# A nanobody against 4a-hydroxytetrahydrobiopterin dehydratase

The surface that the binder covers on this bacterial 4a-hydroxytetrahydrobiopterin dehydratase is formed mainly by helices near the two ends of the chain. The binder is a nanobody (VHH), numbered sequentially rather than by an antibody scheme. All structures and outcomes here are model predictions, not experimental results.

Target: MKLTTEQIDQHLATLANGWKLNGHGHLYKEFTFDNFLDPLAFANKVAPIAEEMQHHPDLTISWGKFSVEIWTHDQNGITEKDFKLANQIEAI

Starting binder: EVQLVESGGGLVQAGGSLRLFCAASGFTVSDYAMAWLRQAPGKRREWVALIYTDGSTFYADSVKDRFTISRDNAKNTVSLQMNSLKPEDTAIYFCARIDSNRKKLWGQGTQVTVSS

Folding the sequences together gives this model.
């Protein structure tokens, strides 16, 4: 279930630009906006996806920025589920 | 002049099959990751399938083992073979080029209706 480094690199290479592993080894992207309300609205679109998948990321909202951090807690790493959530977020 | 045009949708009975096509112009499909998405009435758009530039594929859990994404480089098209269709597969299906900038390129979509 936990992906190898090679598998992670393959998924990252073709996932929308800006996705990376952060310093904790978690799947991460920052989305940029011109105000505070739009990143908040975007987070509200992500939330029901995460709830439906029963896979909950850490979301951060700031003026001009929405960031998302995704990993699989019980595997202490990255799984296909993390990338499936990222793909659903990019569908918004 | 970049354009995607979906086709092949229609009415099909549950358990049936349908093949969707996506014709691309203004770019080469093999240079980009390409995706199918769908949106059912009253629901948000969801990702269905992805084909990477190296030809490997990735599917949403709801369609895995029933749907197959593929690419025809000679015709510059992407297709979605849909087998064992269920009423919950009813949606407008969109082809998309994966774009790094929140701007998404897709067409107007093709309607798939699965009757019970």
């Amino acid at each position: 279930m936990k992906l190898t480094t090679e598998q992670i690199d393959q998924h990252l290479a073709t996932l929308a630009n800006g996705w990376k592993l952060n310093g904790h080894g978690h799947l991460y992207k920052e989305f940029t906006f011109d105000n505070f309300l739009d990143p908040l609205a975007f987070a509200n679109k992500v939330a029901p996806i995460a709830e439906e998948m029963q896979h909950h990321p850490d979301l951060t909202i700031s003026w001009g920025k929405f960031s998302v951090e995704i990993w699989t807690h019980d595997q202490n790493g990255i799984t296909e589920k993390d990338f499936k959530l990222a793909n659903q977020i990019e569908a918004i | 002049e970049v354009q995607l045009v979906e086709s092949g949708g229609g009415l099909v009975q549950a358990g049936g099959s349908l093949r969707l096509f996506c014709a691309a112009s203004g770019f080469t499909v093999s240079d980009y990751a390409m995706a199918w998405l769908r949106q059912a009435p009253g629901k948000r758009r969801e990702w269905v399938a992805l084909i990477y530039t190296d030809g490997s594929t990735f599917y949403a859990d709801s369609v895995k083992d029933r749907f197959t994404i593929s690419r025809d480089n000679a015709k510059n098209t992407v297709s979605l073979q849909m087998n064992s269709l269920k009423p919950e597969d009813t949606a407008i299906y969109f082809c998309a080029r994966i774009d790094s900038n929140r701007k998404k390129l897709w067409g107007q979509g093709t309607q798939v209706t699965v009757s019970s």

Initially, the binder's CDR2 loop meets target Q10, H11, T14, E80, F83 and K84, while framework W47 lies against target K84, N87 and Q88. Replacements are always in the binder, and each design is compared with the reference, the best design so far, which changes only where stated.

## CDR3 at the edge of the site

The first design is I98->Y + K103->R. In CDR3, I98 only grazes target T14, and K103 has no lasting contact. Swapped into the starting binder, the pair boosts predicted binding, and this design becomes the reference. Y98 packs against T14, while R103 remains unengaged. The larger ring plausibly spans a gap that isoleucine leaves, although neither replacement is tested alone.

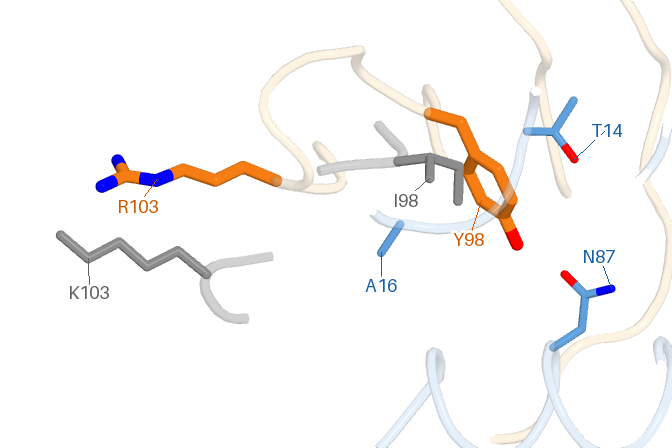
I98->Y + K103->R near target T14, A16 and N87, with old side chains gray, new ones orange and target residues blue. These views use one predicted model apiece and draw its polar contacts as dashes; the text counts only contacts that most of the models share.

## The CDR2 face and its CDR3 neighbors

In F58->L + Y98->I + K104->P, the old F58 rests on target H11, E80, F83 and K84, Y98 on T14, and K104 brushes E90. The predicted result is a large setback. No reliable bound arrangement emerges, so new contacts cannot be read. Lost ring surface or proline's constraint on the backbone could be responsible.

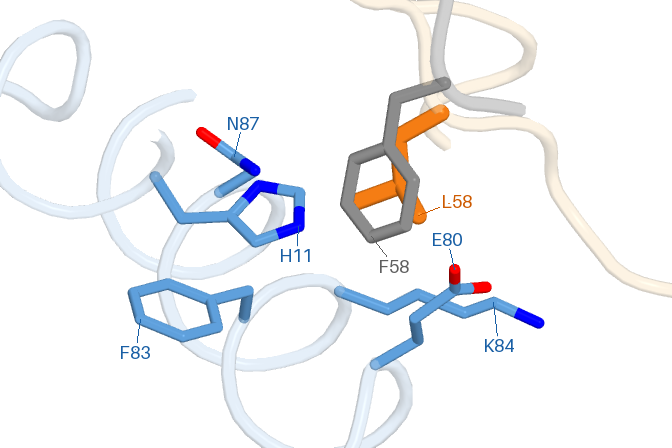
F58->L beside target H11, E80, F83, K84 and N87.

Y52->S + Y98->K replaces two tyrosines: Y52 covers target Q10, H11 and T14, hydrogen bonding to H11, and Y98 touches T14. This binder is predicted to bind much more loosely. Its placement is uncertain, perhaps because neither a short serine nor a flexible lysine reproduces a ring's packing.

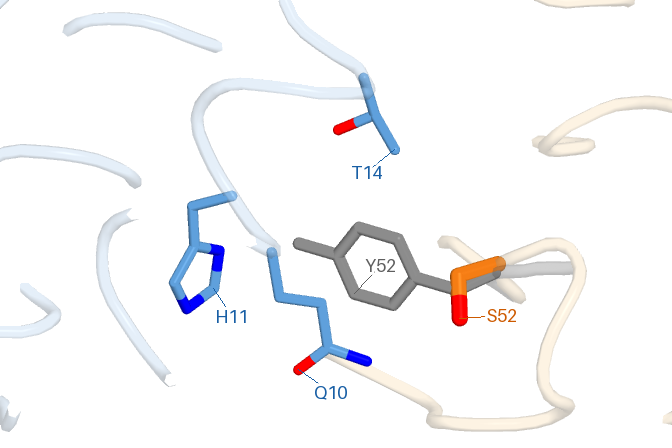
Y52->S overlaid on the reference pose, with target Q10, H11 and T14.

F58->Y + R102->L adds a hydroxyl to the ring lying on target H11, E80, F83 and K84, and removes an arginine that skims A16. The pair makes modelled binding far weaker, with no dependable pose. The hydroxyl may be hard to accommodate, but the leucine could equally be at fault.

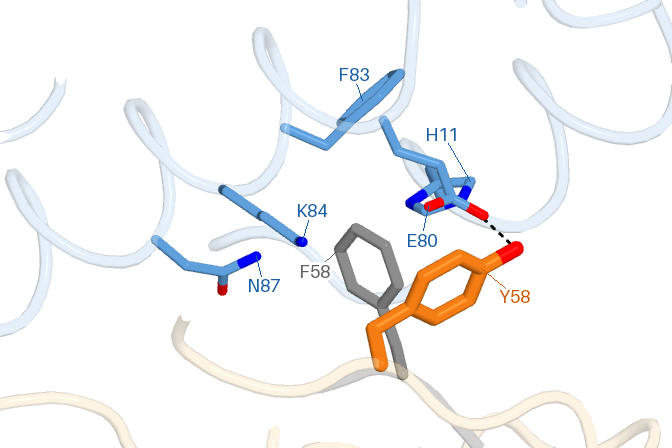
F58->Y beside target H11, E80, F83, K84 and N87.

K104->L alone replaces a lysine in marginal contact with target E90. The variant is predicted to bind much worse and cannot be placed with confidence. Charge attraction may contribute in this reference, but so faint a contact does not explain the size of the loss.

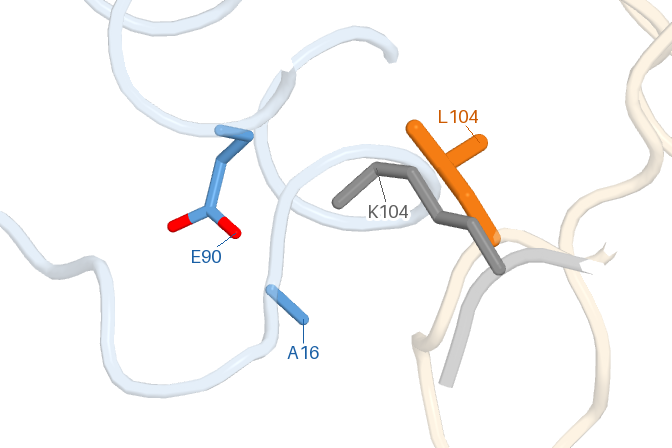
K104->L with target A16 and E90.

L50->I + S56->R + F58->S alters CDR2, where L50 grazes target T14, S56 hydrogen bonds to Q10, and F58 covers H11, E80, F83 and K84. When these are introduced, predicted binding declines. The pose is unresolved; serine at 58 probably leaves that patch poorly covered.

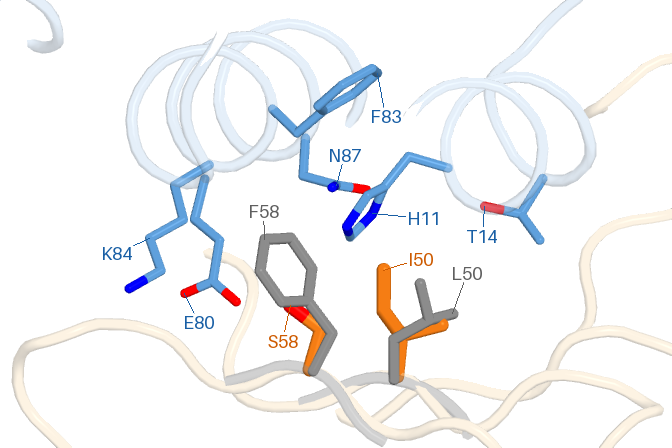
F58->S + L50->I overlaid on the reference pose, with target H11, T14, E80, F83, K84 and N87.

In A33->L + Y59->R + R102->K, the old A33 of CDR1 packs against target T14, while Y59 and R102 lightly touch K84 and A16, respectively. Together the replacements severely impair computed binding, leaving no trustworthy complex. Leucine may crowd a space sized for alanine, or arginine at 59 may repel target K84.

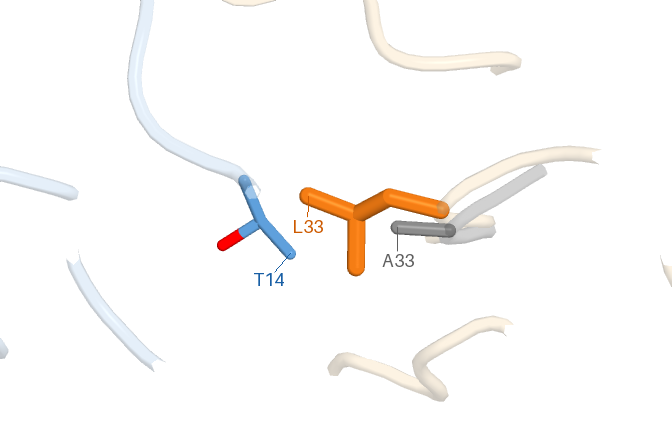
A33->L overlaid on the reference pose, with target T14.

Y52->D + F58->N removes both CDR2 rings, which between them cover target Q10, H11, T14, E80, F83 and K84. The prediction is a major setback, without a settled pose. Short polar groups presumably bury less surface and cost more to strip of water.

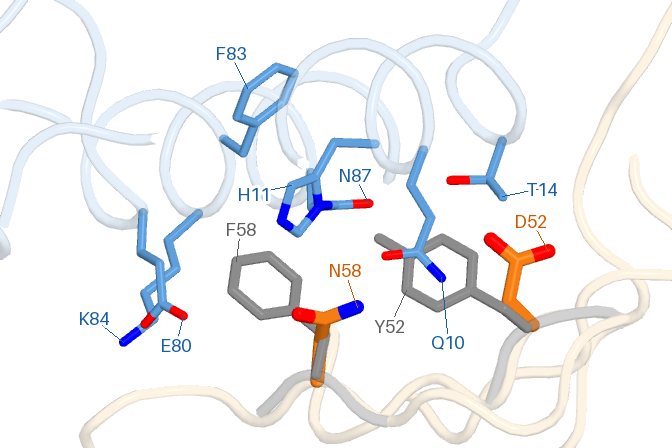
Y52->D + F58->N overlaid on the reference pose, with target Q10, H11, T14, E80, F83, K84 and N87.

Y52->M + S56->T + F58->I changes the same rings and the serine bonded to target Q10. The binder is expected to hold the target far more loosely, and its position is unclear. Hydrophobicity alone seems insufficient: methionine lacks tyrosine's flat face and hydroxyl, and isoleucine branches close to the backbone.

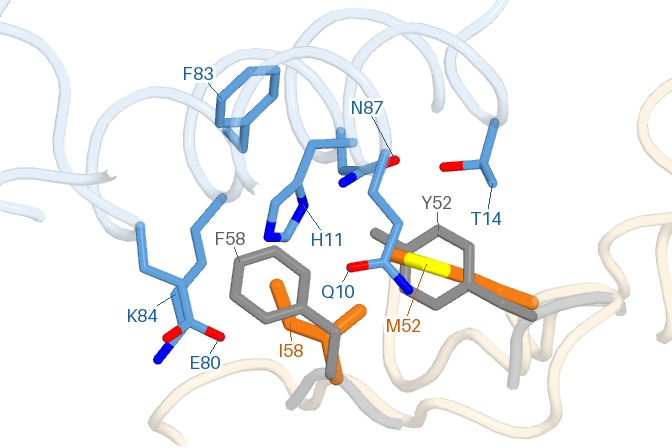
Y52->M + F58->I with target Q10, H11, T14, E80, F83, K84 and N87.

Y52->N + S56->L replaces the hydrogen-bond partners of target H11 and Q10. This makes predicted binding much weaker, again without a credible pose. Leucine's side chain cannot hydrogen bond, and asparagine probably falls short of tyrosine's reach.

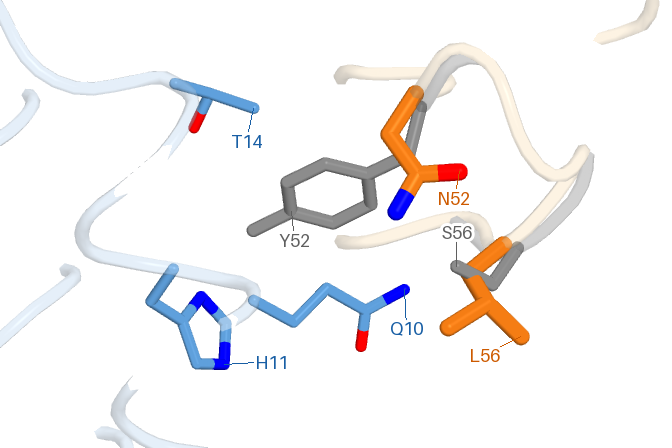
Y52->N + S56->L overlaid on the reference pose, with target Q10, H11 and T14.

## The target's A16 loop and C-terminal helix

In F58->L + S100->K + K104->L, the old F58 lies on target H11, E80, F83 and K84, while S100 skims N17 and K104 skims E90. The variant is predicted to bind better and becomes the reference.

L58 keeps E80, F83 and K84 but releases H11; K100 packs on A16, and L104 on E90. Binder Y98 shifts from target T14 to L15, the R102 backbone hydrogen bonds to N17, and R103 bonds to the I92 backbone. Binder Y52 and S56 lose Q10. Both leucines appeared in earlier losing designs, L104 on its own, so their value apparently depends on context, perhaps on this resettling of CDR3. No single replacement can take the credit.

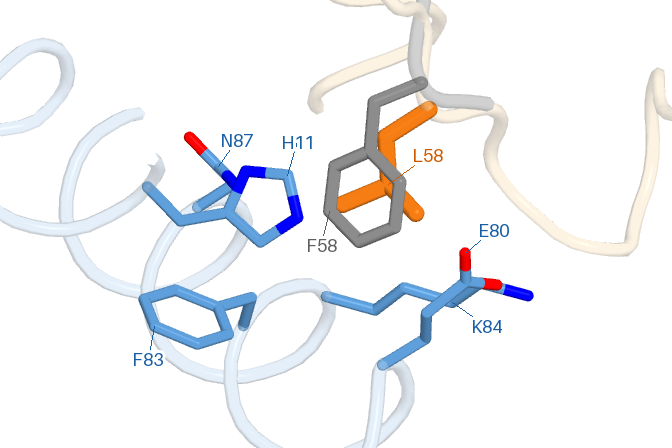
F58->L beside target H11, E80, F83, K84 and N87.

L104->R replaces the leucine now packed against target E90. When it enters the reference, modelled binding declines. Arginine scarcely reaches E90 despite their opposite charges. Binder Y98 returns to T14, losing L15 and a hydrogen bond to N87; K100 leaves A16, and Y52 regains Q10. In this setting, leucine seems to support the shifted arrangement.

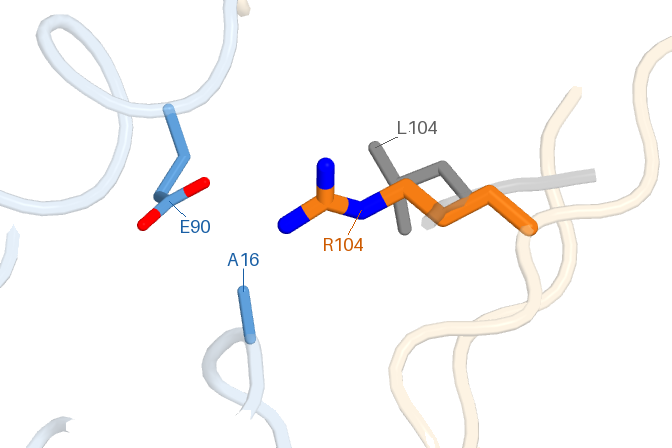
L104->R with target A16 and E90, the reference laid onto the new pose.

## The central contacts and the CDR3 tip

In A33->W + Y52->F + D99->L, the old A33 touches target T14, Y52 covers H11 and T14, and D99 brushes N17. The combination sharply impairs predicted binding and yields no reliable placement. Tryptophan may be too bulky at 33, so the loss cannot be assigned to the missing tyrosine hydroxyl.

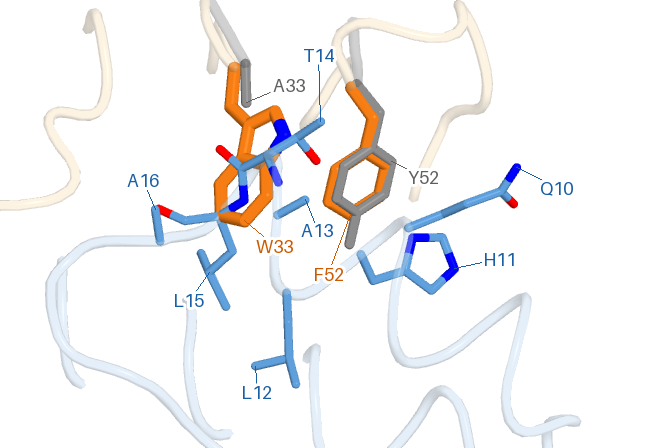
A33->W + Y52->F overlaid on the reference pose, with target Q10 through A16.

D54->H + L58->N + R103->L affects a light contact with target Q10, the packing on E80, F83 and K84, and an arginine that bonds to the E90 and I92 backbones and forms a salt bridge with E90. The computed outcome is a large setback, with the pose undetermined. Leucine cannot supply arginine's bonds, and asparagine likely suits the F83 patch poorly.

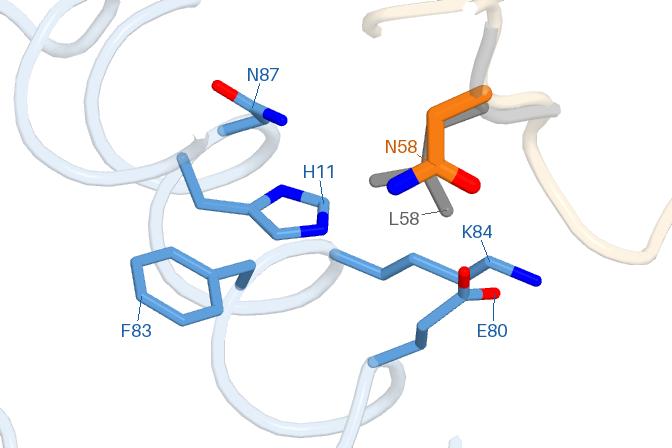
L58->N beside target H11, E80, F83, K84 and N87.

R102->K alone changes a residue whose backbone hydrogen bonds to target N17. This binder is predicted to bind more tightly and becomes the reference. K102 has no persistent contact, and K100 leaves A16. However, binder A33 moves from target T14 to L15, L50 also packs on L15, and framework L37 meets A91. The benefit appears indirect, possibly through closer hydrophobic packing. The same replacement accompanied an earlier loss, but with other changes and in another reference.

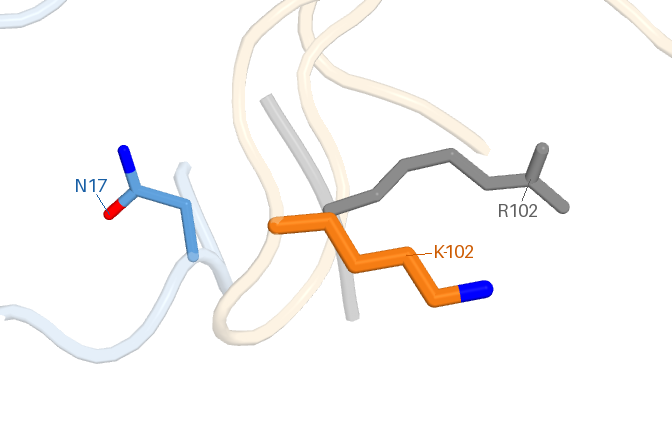
R102->K with target N17.

In L50->Y + Y98->L + N101->L, the old L50 and Y98 share target L15, Y98 also touches N17 and hydrogen bonds to N87, and N101 grazes N17 and G18. These replacements make expected binding far weaker, with no convincing pose. Leucine at 98 cannot keep the N87 bond, and tyrosine at 50 may crowd L15.

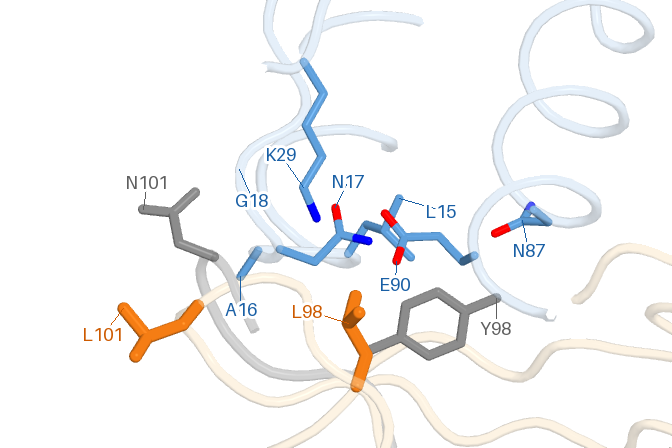
Y98->L + N101->L overlaid on the reference pose, with target L15 through G18, K29, N87 and E90.

L50->P + L104->K replaces the leucines lying on target L15 and E90. The variant is predicted to bind much worse and has no well-defined placement. Proline may distort the strand entering CDR2, while lysine, like arginine before it, may fit less well than leucine in this context.

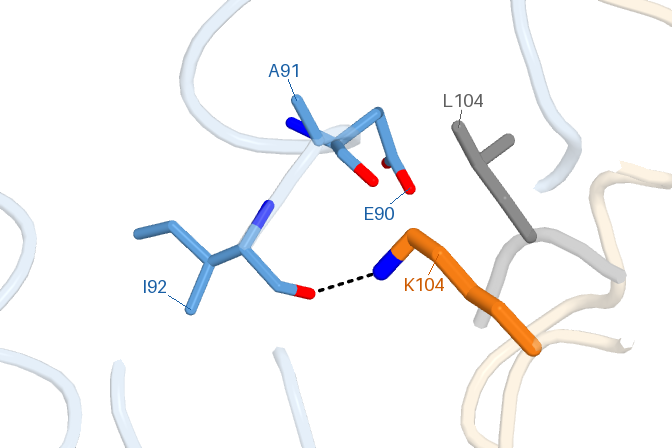
L104->K with target E90, A91 and I92.

## The interface as a whole

The best design carries F58->L + I98->Y + S100->K + R102->K + K103->R + K104->L. It is predicted to bind far better than the starting binder, with a confidently modelled interface.

Final binder: EVQLVESGGGLVQAGGSLRLFCAASGFTVSDYAMAWLRQAPGKRREWVALIYTDGSTLYADSVKDRFTISRDNAKNTVSLQMNSLKPEDTAIYFCARYDKNKRLLWGQGTQVTVSS

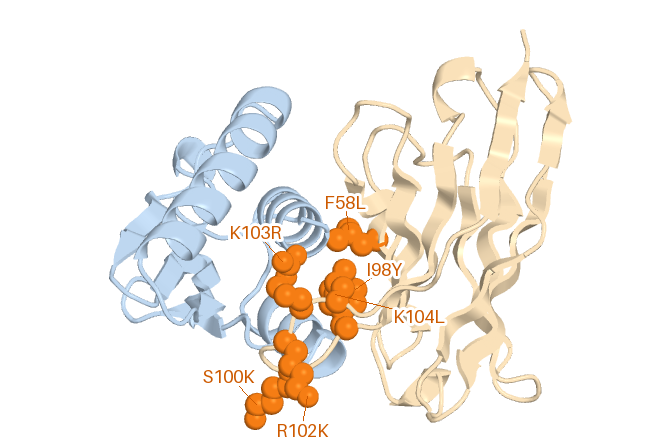
The final complex, with the target pale blue, the binder pale orange and side chains that differ from the start as orange spheres.

The predictions favor enclosing target L15 with a small A33, an aliphatic L50 and tyrosines at binder positions 52 and 98. Y52 also covers target H11 and T14, and Y98 bonds to N87. Every design replacing either tyrosine fares worse, though always alongside other changes. Binder position 58 suits a nonpolar side chain against target F83: phenylalanine in the earlier setting, leucine in the final one.

At the target's C-terminal end, the models favor binder R103, which packs on F31 and F42 and bonds to the E90 and I92 backbones, followed by L104 against E90. Lysine is preferred to arginine at 102. The untested framework contributes W47 against target K84, N87 and Q88, with salt bridges from binder D61 to target K84 and binder R44 to target E52.

The predictions argue against short polar residues at 52 or 58, bulk at 33, proline at 50 or 104, and, with the final CDR3, a positive charge at 104 merely because target E90 is nearby.